# Varying a minibinder against a PIN family toxin

The target is the PIN family toxin component of a toxin-antitoxin system from an Omnitrophica bacterium, possibly just one domain of it.

Target sequence: MKIILDTNVLVSGIFFRSGPPGKIVIAFIEDKIELIITPNILTEYIDVIKRLQHNFPDVNIDQFLNKLLRYSNIHIPNELPFPICRDPKDDKFIACAITSKTKIIVSGDKDLIDISGYHRIEVLKPTQFVSRYLN

Starting minibinder, 67 residues: QRPLTRAEREARESEELLANFRRVARSRPFTEAATEEIERLARILAEFVPFTPEVRQLIDDELAALQ

Computed backbone of the complex, before any changes:
Amino acid sequence: MKIILDTNVLVSGIFFRSGPPGKIVIAFIEDKIELIITPNILTEYIDVIKRLQHNFPDVNIDQFLNKLLRYSNIHIPNELPFPICRDPKDDKFIACAITSKTKIIVSGDKDLIDISGYHRIEVLKPTQFVSRYLN
Amino acid sequence: QRPLTRAEREARESEELLANFRRVARSRPFTEAATEEIERLARILAEFVPFTPEVRQLIDDELAALQ
């Protein structure tokens, strides 16, 4: 199953393994789901992870990122014809979904949730995704 | 058969990283935006996963070949 994670879901899942984001990251590590990314999404992931790493010294970030780079499906995004999201920084997830023909984005971000249905893309909260697909 | 040694696992991991980079780099459209994204990916691979000098060298070689 192919999905796109917003940055906060991935980061929360890396550092807080007991909640719904944690279950999603564990499913990725266990090869039960495939993460779809683009280089600009990956840059945002790494930037946020590195800023938070000092708060969580026991988490092996290098090992996780090695797996992310080897097992994620990386796409070069096509440009969107016009801005879609209220926050333009979120458009990279839409571009990723359209380019890769991925239909599921997992996010708690209202701006992404508000675009659910665009190009048949479904935006699910982490709890909704876990309940529907990982239960 | 027998489990892979640590050196064999690391070599396989490096090959997978390079194979992924090559696939993405060679499938790109010839646009400035796509080239910028490939260069971004190459910088990530070269700087963020410094676990083997071999991976860094392979990425650098592929970047030179794309120019």

All structures and binding outcomes here come from computer modelling, not from measurement.

## The site

The target presents a hydrophobic surface made of Pro39, Leu42, Ile46, Leu65 and Leu69 on helices, Ile74 on a strand, and Ile76 and Pro77 on a loop. Its polar residues here include Asn40, Thr43, Lys50 and Arg70.

The starting binder meets this surface with two helices. Helix 1 runs from target Arg70 toward Ile76, while helix 2 stretches from target Pro39 to Leu65. Each round mutates the template, the best design so far, and is compared with it.

## Round 1: Glu37 to His

This helix 2 mutation is predicted to strengthen binding. Like the glutamate, His37 rests against target Pro39, Asn40, Ile76 and Pro77, though it loses a hydrogen bond to the Asn40 backbone. A mostly neutral ring may suit these largely nonpolar neighbours better than a negative charge. Elsewhere, binder Glu47 gains a salt bridge to target Lys50. His37 enters the template.

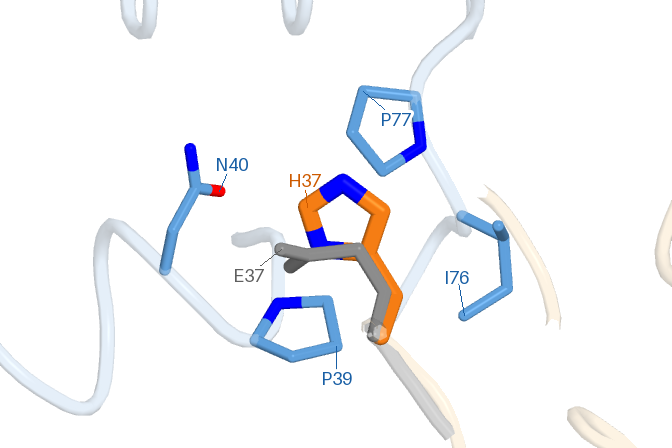
Glu37 to His beside target Pro39, Asn40, Ile76 and Pro77, with the old side chain gray, the new one orange and target residues blue. Only one of the repeated predictions is pictured each time, with dashes for its possible hydrogen bonds; the text goes by what most predictions agree on, which may be fewer bonds.

## Round 2: Leu17 to Ala and Arg40 to Leu

The pair comes out ahead in the prediction and is kept. On helix 1, Ala17 gives up leucine's contacts with target Leu69 and Arg70. On helix 2, Leu40 takes over arginine's place against target Pro39 and Asn40. A nonpolar side chain plausibly suits that proline, but the two mutations cannot be credited separately.

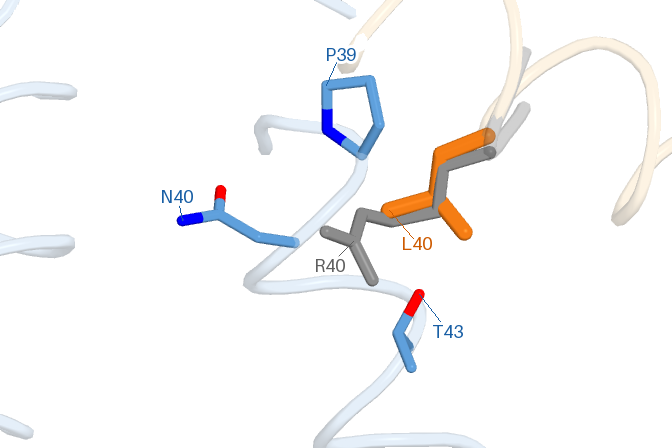
Arg40 to Leu, with target Pro39, Asn40 and Thr43.

## Round 3: Val24 to Leu, Pro29 to Thr and Glu47 to Tyr

This variant is far less likely to bind, by the model, and is dropped. In the template, Val24 on helix 1 meets target Ile74 and Ile76, loop residue Pro29 meets target Ile76 and Asn78, and Glu47 pairs with target Lys50. The variant cannot be placed reliably, so crowding at position 24, a looser loop and the missing charge are only possible explanations.

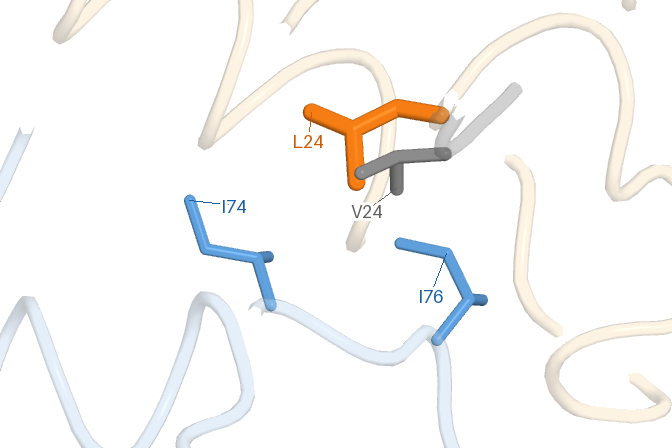
Val24 to Leu, overlaid on the template's pose, with target Ile74 and Ile76.

## Round 4: Glu16 to Tyr and Glu47 to Phe

Together these are predicted to weaken binding greatly. Tyr16 on helix 1 still leans on target Arg70, and Phe47 on helix 2 grazes target Lys50, but both salt bridges are gone. Aromatic rings seem a poor substitute for charge pairing at one or both positions. The template keeps its glutamates.

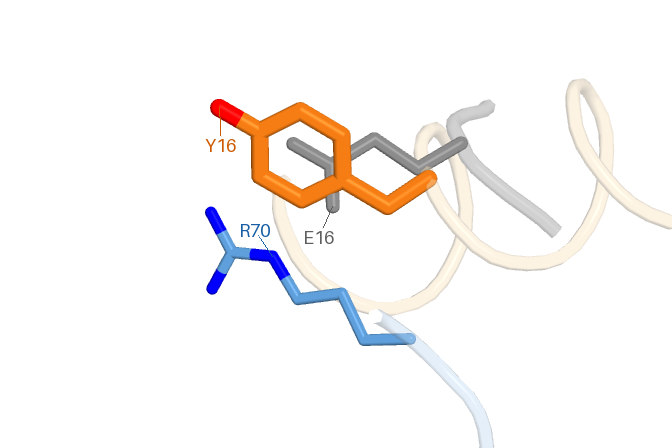
Glu16 to Tyr next to target Arg70.

## Round 5: Val24 to Ala and His37 to Gln

The result is expected to be a stronger binder and becomes the template. Although smaller, Ala24 still reaches target Ile74 and Ile76. Gln37 keeps histidine's neighbours and restores the hydrogen bond to the target's Asn40 backbone without a charge. Binder Glu13 and Glu16 also gain packing against target Arg70, perhaps because helix 1 settles differently. Either mutation could be responsible.

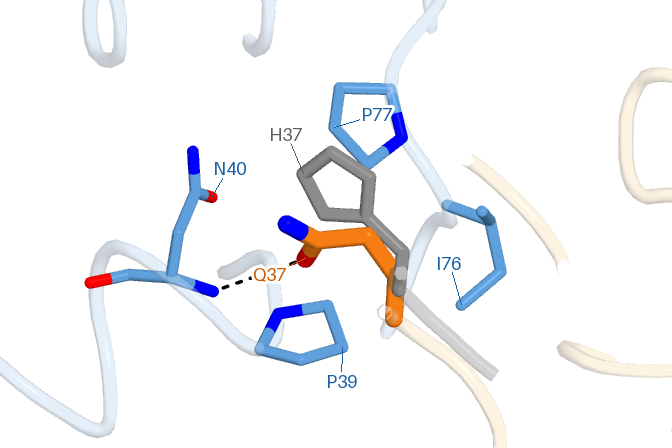
His37 to Gln among target Pro39, Asn40, Ile76 and Pro77.

## Round 6: Ile44 to His, Leu45 to Ile and Leu58 to Ala

This set is predicted to be helpful, and all three carry forward. Where Ile44 on helix 2 touches target Ile46 and Leu69, His44 lies against target Leu42, Thr43 and Ile46 and hydrogen bonds to the threonine. Its neighbour Ile45 retains little of leucine's contact with target Leu69, and position 58, on helix 3, makes no lasting contact either way. Binder Arg23 also gains a hydrogen bond to target Asn73. The new polar contacts may contribute, though no mutation is isolated.

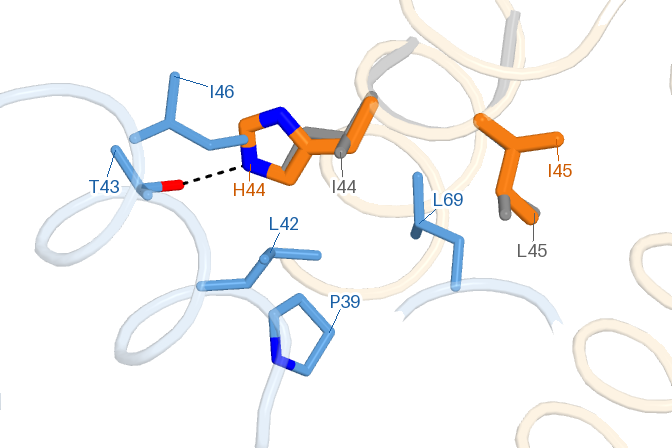
Ile44 to His and Leu45 to Ile, with target Pro39, Leu42, Thr43, Ile46 and Leu69.

## Round 7: Glu16 to Leu, Ile38 to Tyr and Leu40 to Pro

The variant falls far behind in the prediction and is discarded. It has no dependable bound structure, leaving only chemical guesses. Leu16 cannot form a salt bridge with target Arg70, Tyr38 adds bulk where isoleucine meets target Ile76, and Pro40 may distort helix 2 opposite target Pro39.

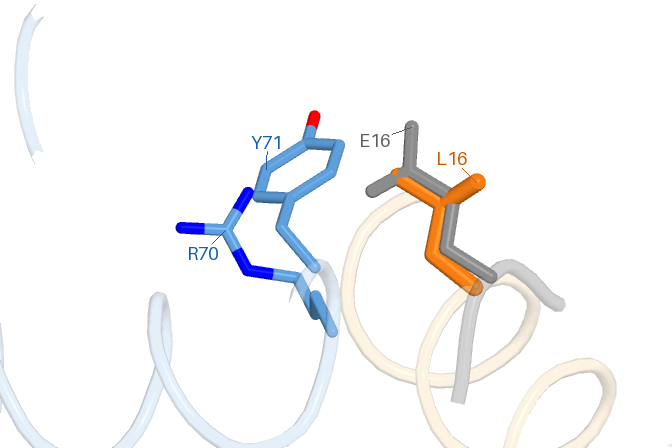
Glu16 to Leu, with target Arg70 and Tyr71.

## Round 8: Gln37 to His, Ile38 to Met and Phe51 to Leu

By the model, this combination is more likely to bind, making it the new template. His37 keeps the same neighbours but loses the hydrogen bond to target Asn40, so that bond appears dispensable. Met38 touches target Ile76 as isoleucine does, and loop position 51 stays off the interface. The contacts do not explain the gain.

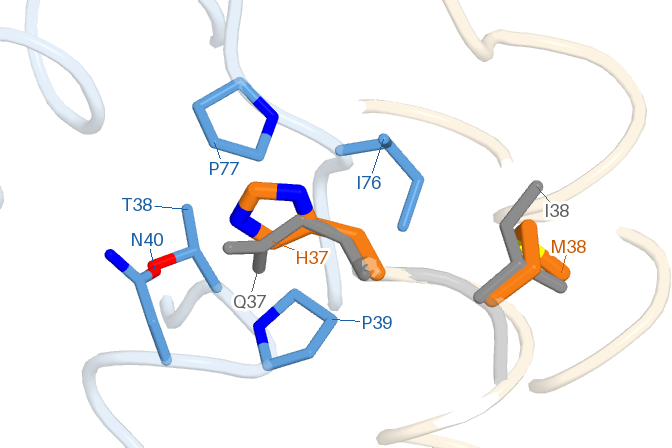
Gln37 to His and Ile38 to Met, with target Thr38, Pro39, Asn40, Ile76 and Pro77.

## Round 9: Glu13 to Tyr, Arg28 to His and Leu40 to Arg

A much weaker binder is expected here, so the template stands. Tyr13 on helix 1 loses glutamate's hydrogen bond to target Asn66 and its contact with target Arg70. Arg40 leaves target Pro39 and Asn40, only brushing Thr43. In the binder's loop, His28 still meets target Ile76, but neighbouring Pro29 comes away. With losses in three regions, no single cause stands out.

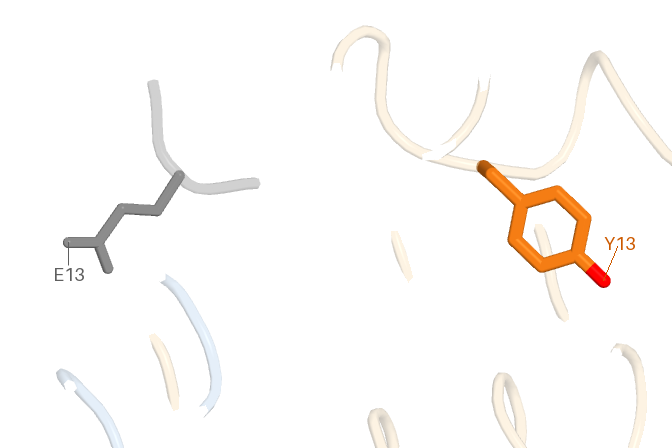
Glu13 to Tyr, with the old binder overlaid on the new pose and no target residue near enough to draw.

## Round 10: Glu16 to Gly, Ala24 to Val and His37 to Met

These mutations are predicted to be harmful as a group and are not kept. Val24 and Met37 preserve their positions' contacts, whereas Gly16 loses the salt bridge to target Arg70 and a hydrogen bond to target Tyr71. Binder Asn20 also lets go of target Ser72 and Ile74. Glycine, which tends to destabilize helices, is a likely but unproven cause.

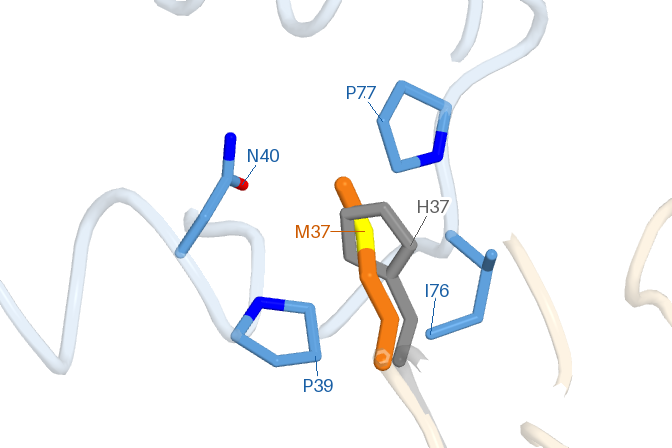
His37 to Met among target Pro39, Asn40, Ile76 and Pro77.

## Round 11: Ala25 to Leu, His44 to Ile and Glu62 to Asp

The variant comes out about level in the prediction, and the template stays. Binder positions 25 (helix 1) and 62 (helix 3) have no stable target contact before or after. Ile44 keeps target Leu42 and Ile46, trading the Thr43 hydrogen bond for contact with Leu69. Hydrophobic packing may make up for the polar bond.

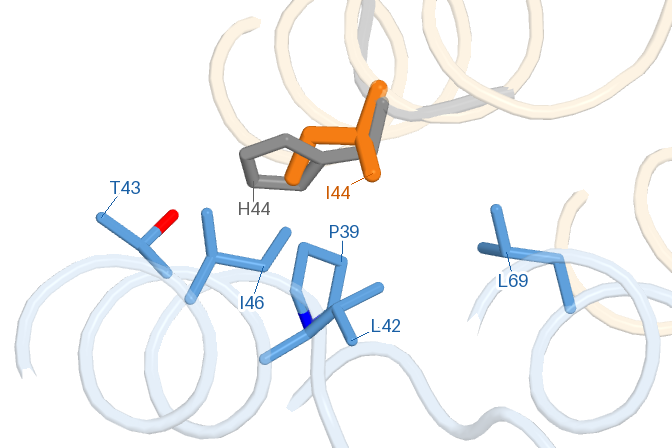
His44 to Ile, with target Pro39, Leu42, Thr43, Ile46 and Leu69.

## Round 12: Ala17 to Tyr, Asn20 to Glu and Ile45 to Val

This trio is predicted to weaken binding sharply and is set aside. The model finds no convincing placement for it. In the template, Asn20 on helix 1 hydrogen bonds to the target backbone at Leu69 and Ser72, while Ala17 and Ile45 only skim target Arg70 and Leu69, respectively. Glutamate is longer than asparagine and lacks its hydrogen bond donor, so it may fit that backbone poorly. The bulk of Tyr17 could also interfere.

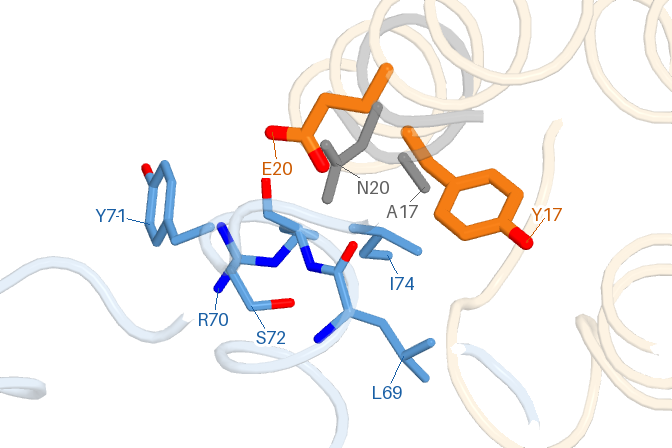
Asn20 to Glu and Ala17 to Tyr, overlaid on the template's pose, with target Leu69, Arg70, Tyr71, Ser72 and Ile74.

## Round 13: Leu40 to Met

The swap is predicted to be harmless but brings no gain, so Leu40 stays. Methionine covers the same target residues, Pro39 and Asn40, suggesting that either medium-sized nonpolar side chain serves here.

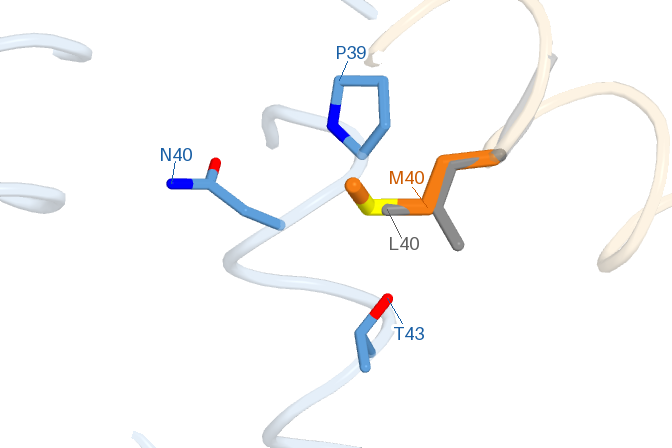
Leu40 to Met, with target Pro39, Asn40 and Thr43.

## Round 14: Ala33 to Leu, Leu41 to Val and Phe48 to Met

These helix 2 mutations leave the design far less likely to bind, by the model, and none is kept. In the template, Ala33 sits at the fringe near target Glu79, Leu41 bridges target Pro39 and Ile74, and Phe48 spans target Ile46, Asp62, Leu65 and Leu69. Smaller side chains at 41 and 48 may underfill this mostly hydrophobic surface, but the variant's placement is too uncertain to confirm it.

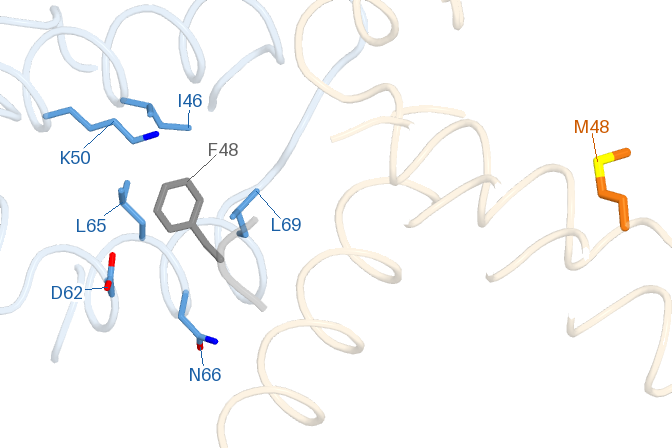
Phe48 to Met, overlaid on the template's pose, with target Ile46, Lys50, Asp62, Leu65, Asn66 and Leu69.

## Round 15: Ile45 to Val

Predicted binding is essentially unchanged, and the template keeps Ile45. Both side chains make only glancing contact with target Leu69. Since valine is tolerated alone, the drop in round 12 probably stems from Tyr17, Glu20 or both.

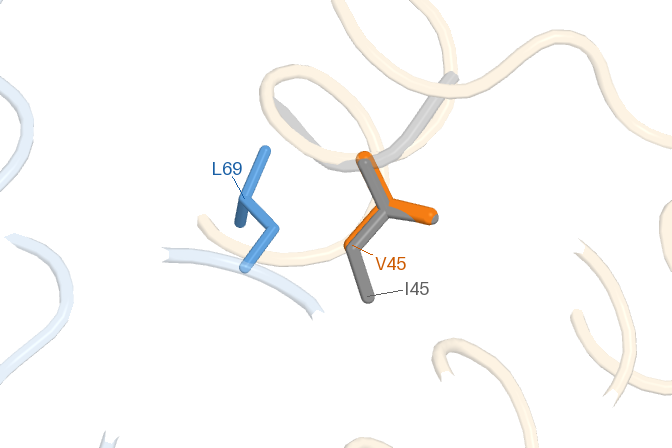
Ile45 to Val beside target Leu69.

## Round 16: Leu40 to Pro, His44 to Gln and Pro50 to Ile

This design comes out behind in the prediction and is not adopted. Gln44 preserves the hydrogen bond to target Thr43, but Pro40 loses target Pro39 and Asn40, and loop residue Ile50 loses a faint contact with target Asn66. Binder Ala24 and Pro29 also part from target Ile76, although binder Arg28 gains hydrogen bonds nearby. Proline within helix 2 is a plausible cause, as in round 7.

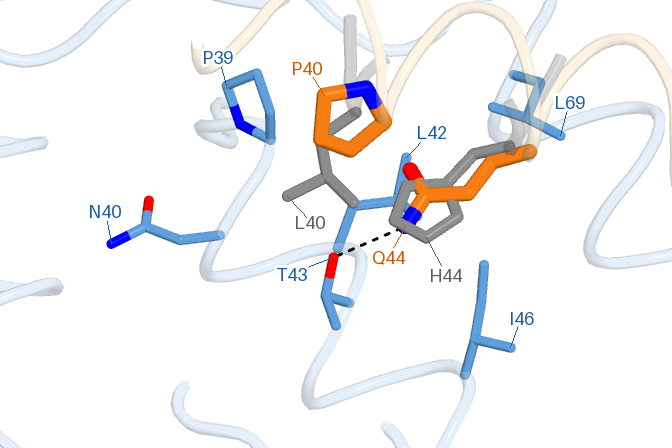
His44 to Gln and Leu40 to Pro, with target Pro39, Asn40, Leu42, Thr43, Ile46 and Leu69.

## Round 17: Glu13 to Phe, Asn20 to Glu and Val49 to Gly

The variant is expected to be a far weaker binder, and the template is retained. The binder now sits differently on the target. Phe13 loses target Asn66 and Arg70, Glu20 loses asparagine's bonds to the target backbone, and loop residue Gly49 leaves target Leu69 for a slight touch on Ile76. Glu20 again accompanies a large drop, though it is never tested alone.

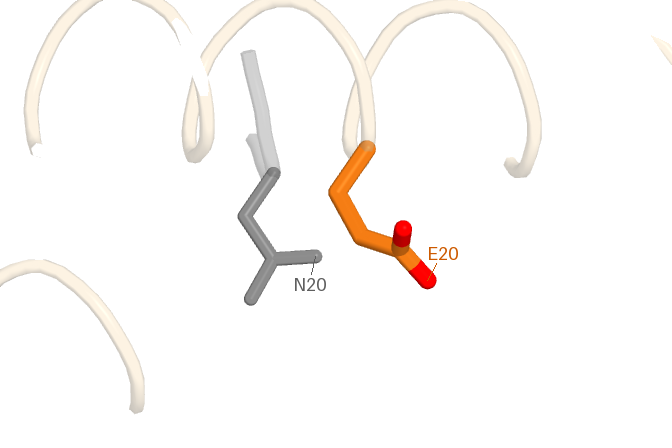
Asn20 to Glu, with the old binder overlaid on the new pose and no target residue near enough to draw.

## The best design

The round 8 template ranks highest, far ahead of the start in the prediction and with a confidently modelled interface. It differs from the start by carrying Ala17, Ala24, His37, Met38, Leu40, His44, Ile45, Leu51 and Ala58.

Final sequence: QRPLTRAEREARESEEALANFRRAARSRPFTEAATEHMELLARHIAEFVPLTPEVRQAIDDELAALQ

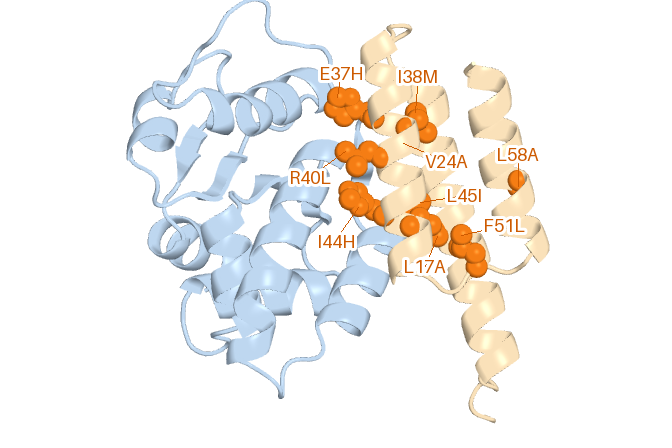
The final complex, with the target pale blue, the binder pale orange and side chains that differ from the start as orange spheres.

## What this target wants from a binder

Most mutations come in groups, so these preferences are inferences. On helix 1, the predictions favor glutamates at 13 and 16 near target Arg70, asparagine at 20 against the target backbone, and a small side chain at 24 over target Ile74 and Ile76, with Pro29 retained in the following loop.

On helix 2, they favor histidine or glutamine over glutamate at 37, nonpolar side chains at 38 and 40, Leu41 and Phe48 on the hydrophobic surface, and Glu47 opposite target Lys50. There is room for leucine or methionine at 40, histidine or isoleucine at 44, and isoleucine or valine at 45.

The predictions disfavor combinations that replace Glu13, Glu16 or Glu47 with uncharged residues, put an acid at 20, shrink 41 and 48, or place proline or arginine at 40.